User: The target is a bacterial DUF1508 domain-containing protein.

Target sequence: MSWSYKIKSGTFWISPQSNGRYLLSINNQALGSYHSPQSAADDVYQCATGYDAWDNKGSCLEPTDLSEWNTHAR

Starting minibinder: MTKEERDEYMSEMMLDLHDKLFNFFDKIKAAGADKEQAKEYVEKFEPAVLRTIESMGGVFTEEEKKNAFDFMVMQTKDLILVDLGIDLN

Model: All structures and effects here are computational predictions of the binding interface, not measurements.

User: The first design changes the binder with E8K, L17E and D78Y. In helix 1, Glu8 grazes the target's Lys8 and Leu17 has no steady contact; in helix 3, Asp78 rests on the target's Gln17. What happens?

Model: The design is predicted to bind much more weakly and cannot be placed reliably, so the starting sequence remains the current lead. Tyrosine may crowd Gln17, but no substitution is isolated.

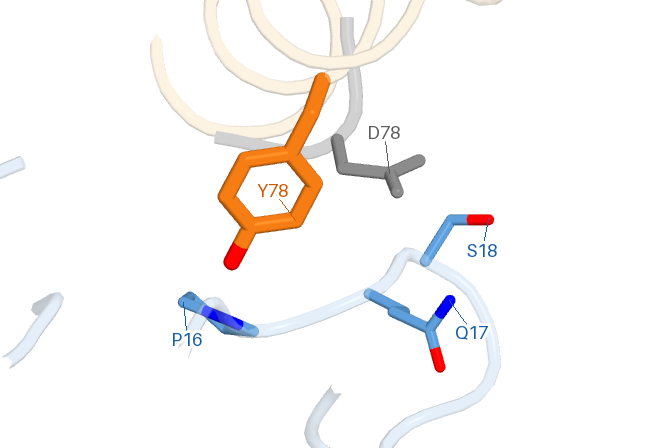
D78Y beside the target's Pro16, Gln17 and Ser18, with the old side chain gray, the new one orange and target residues blue. Throughout, dashed lines are the polar contacts of just the one model drawn; the text counts only contacts that most of the models share.

User: What about E64Q, D78M and D83W in helix 3? Glu64 brushes the target's Asn28, Asp78 meets Gln17, and Asp83 forms a salt bridge with Arg74.

Model: This is a far poorer predicted binder, with an uncertain position. Removing these negative charges, or adding bulk, may suit this polar surface badly.

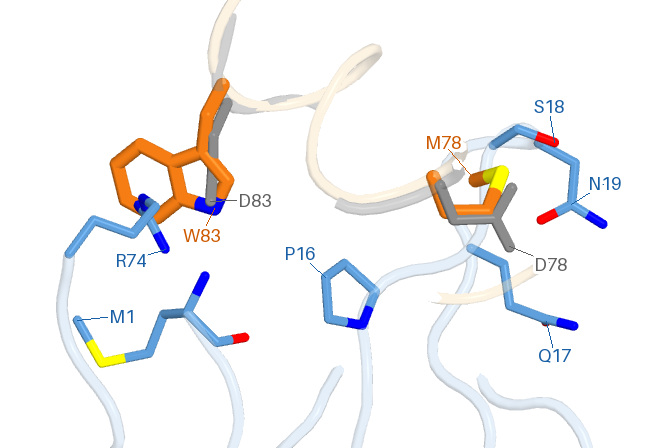
D78M and D83W, overlaid on the earlier pose, near the target's Met1, Gln17 and Arg74.

User: And M14E alone? Met14, in helix 1, lies against the target's Asn27 and Asn28.

Model: It is predicted to weaken binding, and no dependable arrangement emerges. Methionine probably covers that loop, where a charged glutamate would be costly to bury.

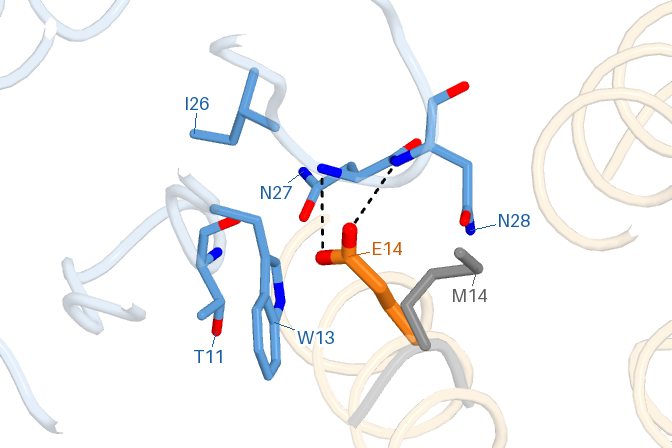
M14E beside the target's Asn27 and Asn28.

User: How about E8S, where Glu8 only skims the target's Lys8?

Model: Predicted binding is essentially unchanged, and the lead stays. Ser8 makes no lasting contact, suggesting the glutamate contributes little.

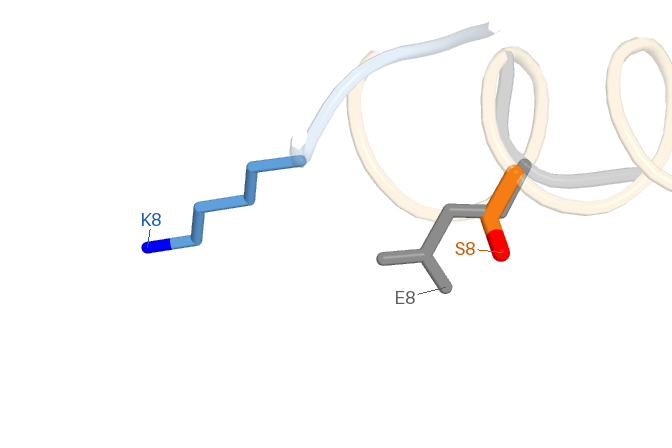
E8S near the target's Lys8.

User: What does D83E do to the aspartate paired with the target's Arg74?

Model: It is predicted to strengthen binding and gives the new lead. Glu83 trades the salt bridge for a hydrogen bond to the backbone of the target's Met1, probably thanks to its longer reach.

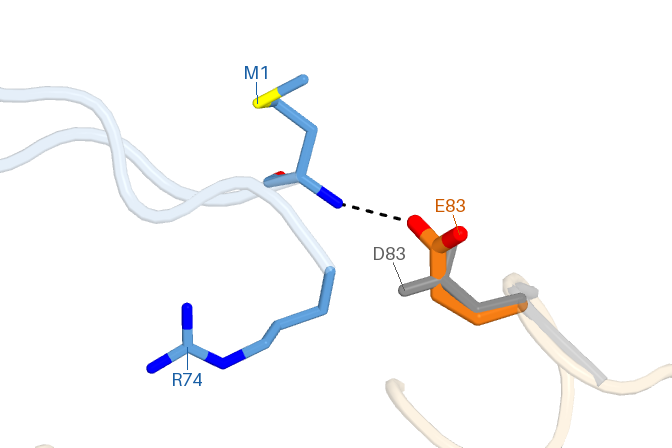
D83E with the target's Met1 and Arg74.

User: Next are D7I, F25E and D78T. Asp7 grazes the target's Ser9, Asn27 and Tyr51, Phe25 has no steady partner in this lead, and Asp78 meets Gln17 and Ser18.

Model: Together they are expected to hurt binding greatly, and the lead stands. With the binder's placement unresolved, contacts cannot explain why.

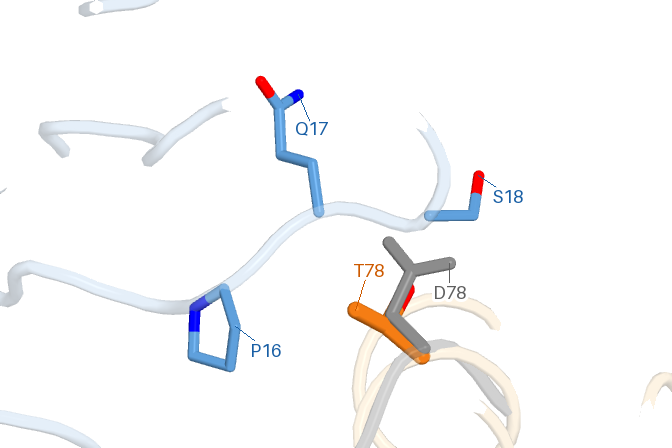
D78T, overlaid on the earlier pose, beside the target's Pro16, Gln17 and Ser18.

User: What about S11E, A38V and D78Y? Ser11 sits against the target's Gly10, Ala38 in helix 2 has no regular contact, and Asp78 lies on Gln17 and Ser18.

Model: A much weaker binder is expected, with no trustworthy pose. Glutamate may not fit so close to Gly10, though the tyrosine could equally be responsible.

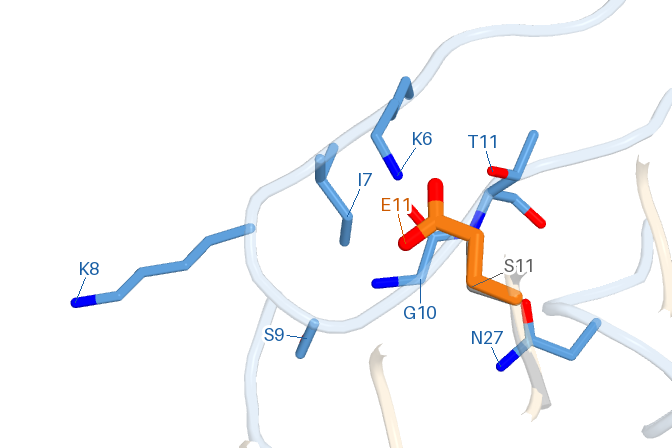
S11E, overlaid on the earlier pose, near the target's Ser9, Gly10 and Thr11.

User: And D7S with E8D? Asp7 lightly touches the target's Ser9, Asn27 and Tyr51, while Glu8 now has no stable partner.

Model: The pair is predicted to weaken binding and is dropped. Ser7 contacts Ser9 and hydrogen-bonds to its backbone, and Asp8 brushes Lys8, but the binder's Leu15 leaves the target's Thr11. That lost packing may outweigh the new bond.

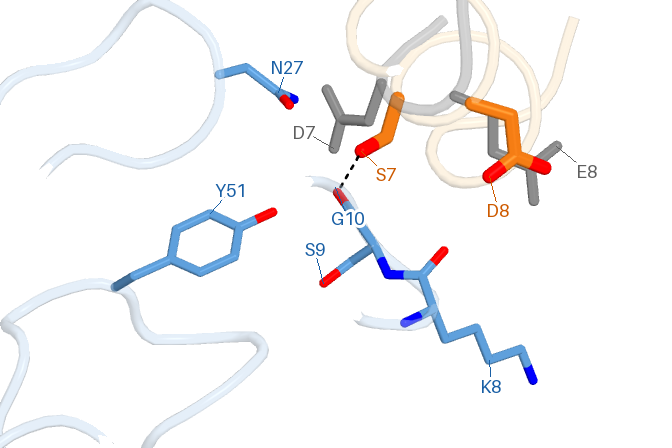
D7S and E8D near the target's Lys8, Ser9 and Asn27.

User: How do M10L, H18V and E64S fare? Met10 covers the target's Asn27 and Asn28, His18 leans on Trp13, and Glu64 skims Asn28.

Model: Predicted binding is far weaker, and the complex is poorly defined. Branched leucine and small valine may fail to reproduce the original packing, but their effects cannot be separated.

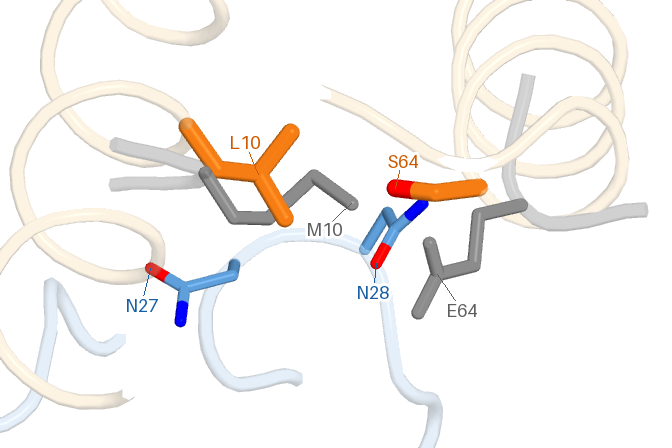
M10L and E64S beside the target's Asn27 and Asn28.

User: What about F71M? Phe71, in helix 3, presses on the target's Leu23, Ser25 and Asn28.

Model: This design is predicted to bind more tightly and becomes the current lead. Met71 lies along Ser25, Asn28, Gln29 and Ala30, perhaps following the surface better than a rigid ring. The binder's Lys29 gains a hydrogen bond to the target's Arg74 backbone, and the backbone of Glu64 gains one to Asn28. Gln75 keeps contact with the target's Ser15 but loses their hydrogen bond.

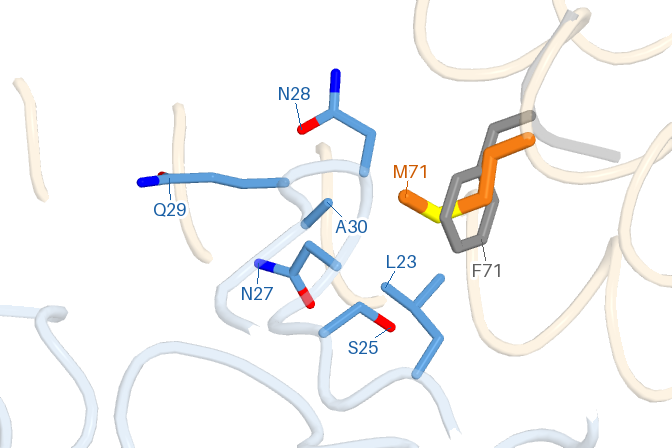
F71M among the target's Leu23, Ser25, Asn28, Gln29 and Ala30.

User: Now S11A, E12Q and D78L? Ser11 meets the target's Gly10, Glu12 forms a salt bridge with Lys6, and Asp78 touches Gln17 and Ser18.

Model: These are expected to weaken binding sharply, leaving no reliable model of the complex. Losing polar groups at 11 or 78 could matter, though no single cause is established.

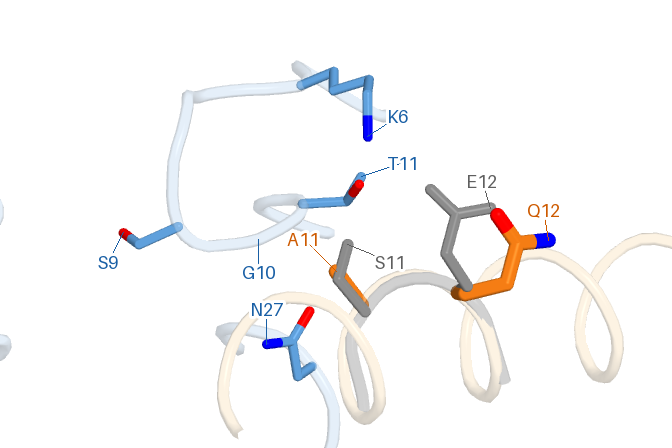
S11A and E12Q, overlaid on the earlier pose, near the target's Lys6, Gly10 and Thr11.

User: What of D78E, L81V and V82I? Asp78 rests on the target's Gln17 and Ser18, Leu81 on Ser18, and Val82 on Pro16.

Model: This is a poorer predicted binder, so the lead is kept. Glu78 adds hydrogen bonds to Ser18, Val81 still touches it, Ile82 spans Pro16 to Ser18, and Gln75 regains its bond to Ser15. However, the binder's Phe25 and Leu79 lose the target's Ala73. The larger side chains at 78 and 82 may shift the binder away from it.

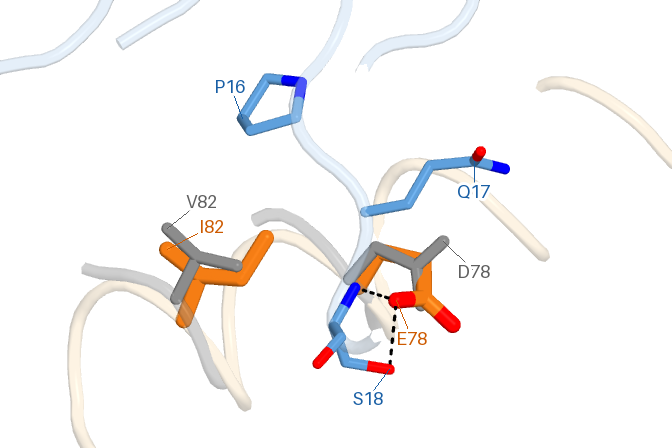
D78E and V82I against the target's Pro16, Gln17 and Ser18.

User: And K29R, where Lys29 in helix 1 hydrogen-bonds to the backbone of the target's Arg74?

Model: It is expected neither to help nor to hurt, and is not adopted. Arg29 only grazes Ala73 and Arg74, so that bond seems dispensable.

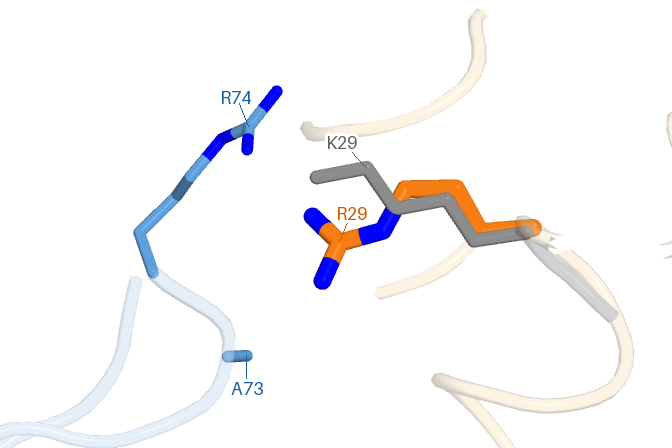
K29R near the target's Ala73 and Arg74.

User: How about E12P, replacing the glutamate paired with the target's Lys6?

Model: It is predicted to bind far more weakly, with no convincing placement. Proline lacks the backbone NH that a helix relies on, so it probably distorts helix 1.

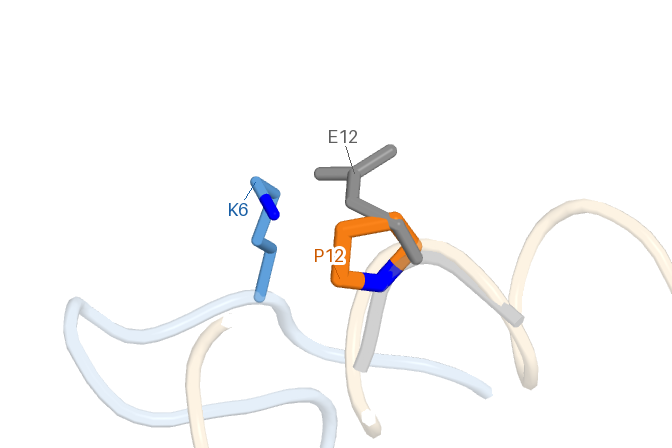
E12P, overlaid on the earlier pose, near the target's Lys6.

User: What about N67R, A68S and L81V in helix 3? Asn67 and Ala68 just reach the target's Asn28, and Leu81 contacts Ser18.

Model: A stronger binder is expected, and it takes over as lead. Arg67 lies against Asn28 and Ser68 hydrogen-bonds to it. Val81 keeps Ser18, to which the binder's Asp78 gains a hydrogen bond. Fuller engagement of Asn28 is a plausible reason, though the credit cannot be divided.

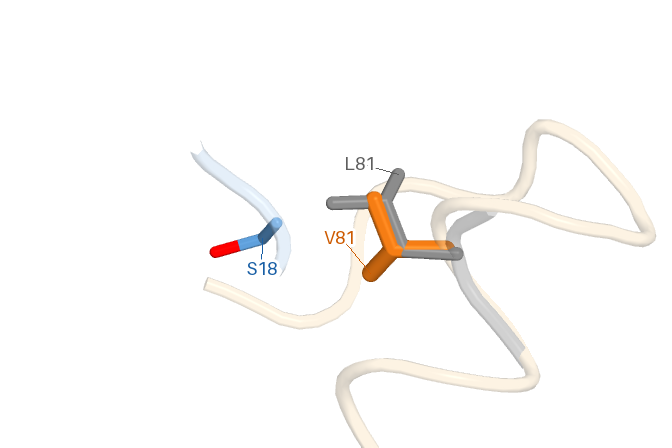
L81V beside the target's Ser18.

User: And E12Q with F24M in helix 1? Glu12 now only brushes the target's Lys6, and Phe24 has no steady contact.

Model: The pair is expected to help binding, and both are carried forward. Neither new residue holds a contact with the target, so the interface offers no explanation. Position 12 apparently need not be charged.

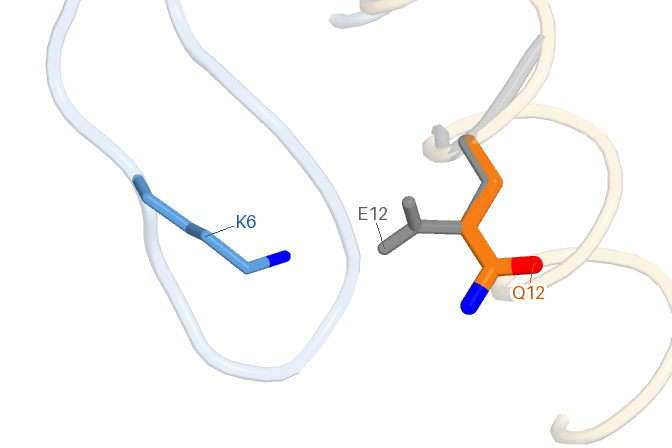
E12Q near the target's Lys6.

User: What happens with L15A, F22M and R67Q? Leu15 meets the target's Thr11, Phe22 nestles among Ser2, Trp13, His72 and Ala73, and Arg67 lies on Asn28.

Model: Predicted binding weakens greatly, and the lead holds. Ala15 barely reaches Trp13 and Met22 has no lasting contact. The binder's Phe25, Lys29 and Leu79 also lose Ala73, Arg74 and Pro16, respectively. Gln67 hydrogen-bonds to Asn28, and polar links form to the target's Lys6, Thr11 and Arg74, but these apparently cannot replace the hydrophobic packing.

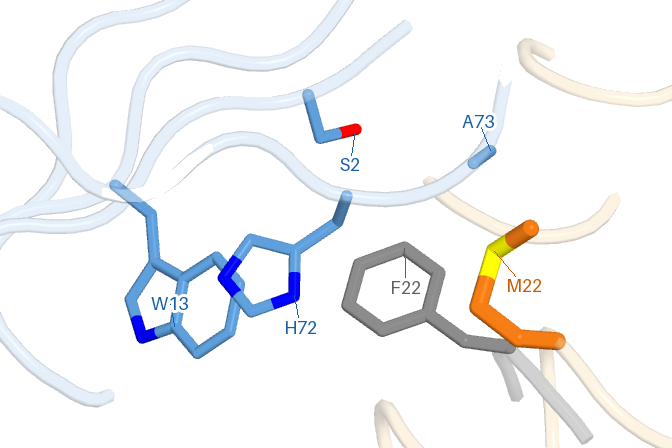
F22M with the target's Ser2, Trp13, His72 and Ala73.

User: What about K20M, Q75L and T76A? Gln75 rests on the target's Ser15, while Lys20 and Thr76 have no regular contact.

Model: This design is predicted to bind more tightly and becomes the lead. Leu75 lightly touches Ser15 and Leu23, Met20 and Ala76 make no steady contact, and Met71 loses the target's Ser25. These contacts do not explain the gain; the new residues might favor the binder's helical fold.

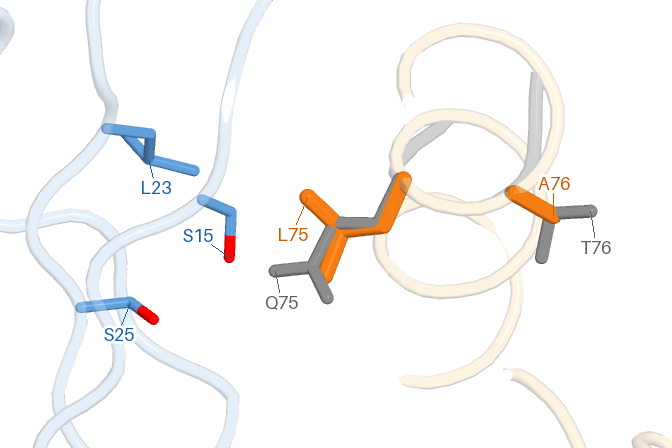
Q75L and T76A near the target's Ser15, Leu23 and Ser25.

User: Which design is best overall?

Model: That one, which carries E12Q, K20M, F24M, N67R, A68S, F71M, Q75L, T76A, L81V and D83E. It is predicted to bind far more tightly than the start, with a confidently modelled interface.

Final sequence: MTKEERDEYMSQMMLDLHDMLFNMFDKIKAAGADKEQAKEYVEKFEPAVLRTIESMGGVFTEEEKKRSFDMMVMLAKDLIVVELGIDLN

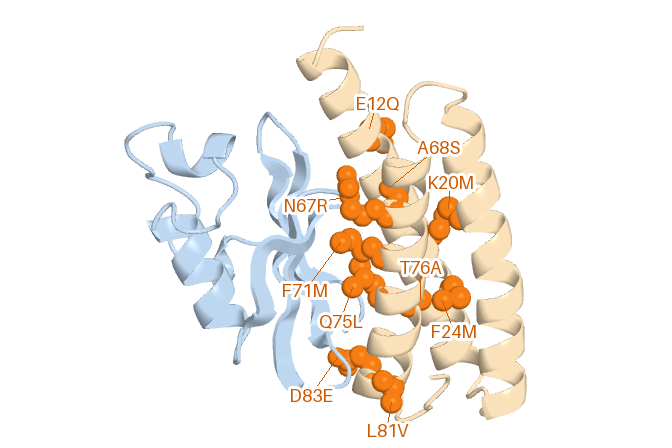
The final complex, with the target pale blue, the binder pale orange and side chains that differ from the start as orange spheres.

User: What does this target want from a binder?

Model: The predictions favor close packing from helices 1 and 3, supported by hydrogen bonds. In helix 1, that means Met10 and Met14 over the target's Asn27 and Asn28, Leu15 on Thr11, and rings at 18, 22 and 25 against the patch around Trp13 and Ala73. Of these, only Met14 is tested alone.

In helix 3, they favor flexible methionine at 71 and glutamate at 83, reaching the target's Met1. Long Arg67 and small, polar Ser68 engage Asn28, Asp78 bonds to Ser18, and hydrophobic Leu79, Val81 and Val82 cover the stretch from Pro16 to Ser18.

They disfavor charge at 14, proline at 12, and giving up packing for extra polar contacts. Every design replacing Ser11 or Asp78 is a poorer predicted binder, although each also carries other substitutions.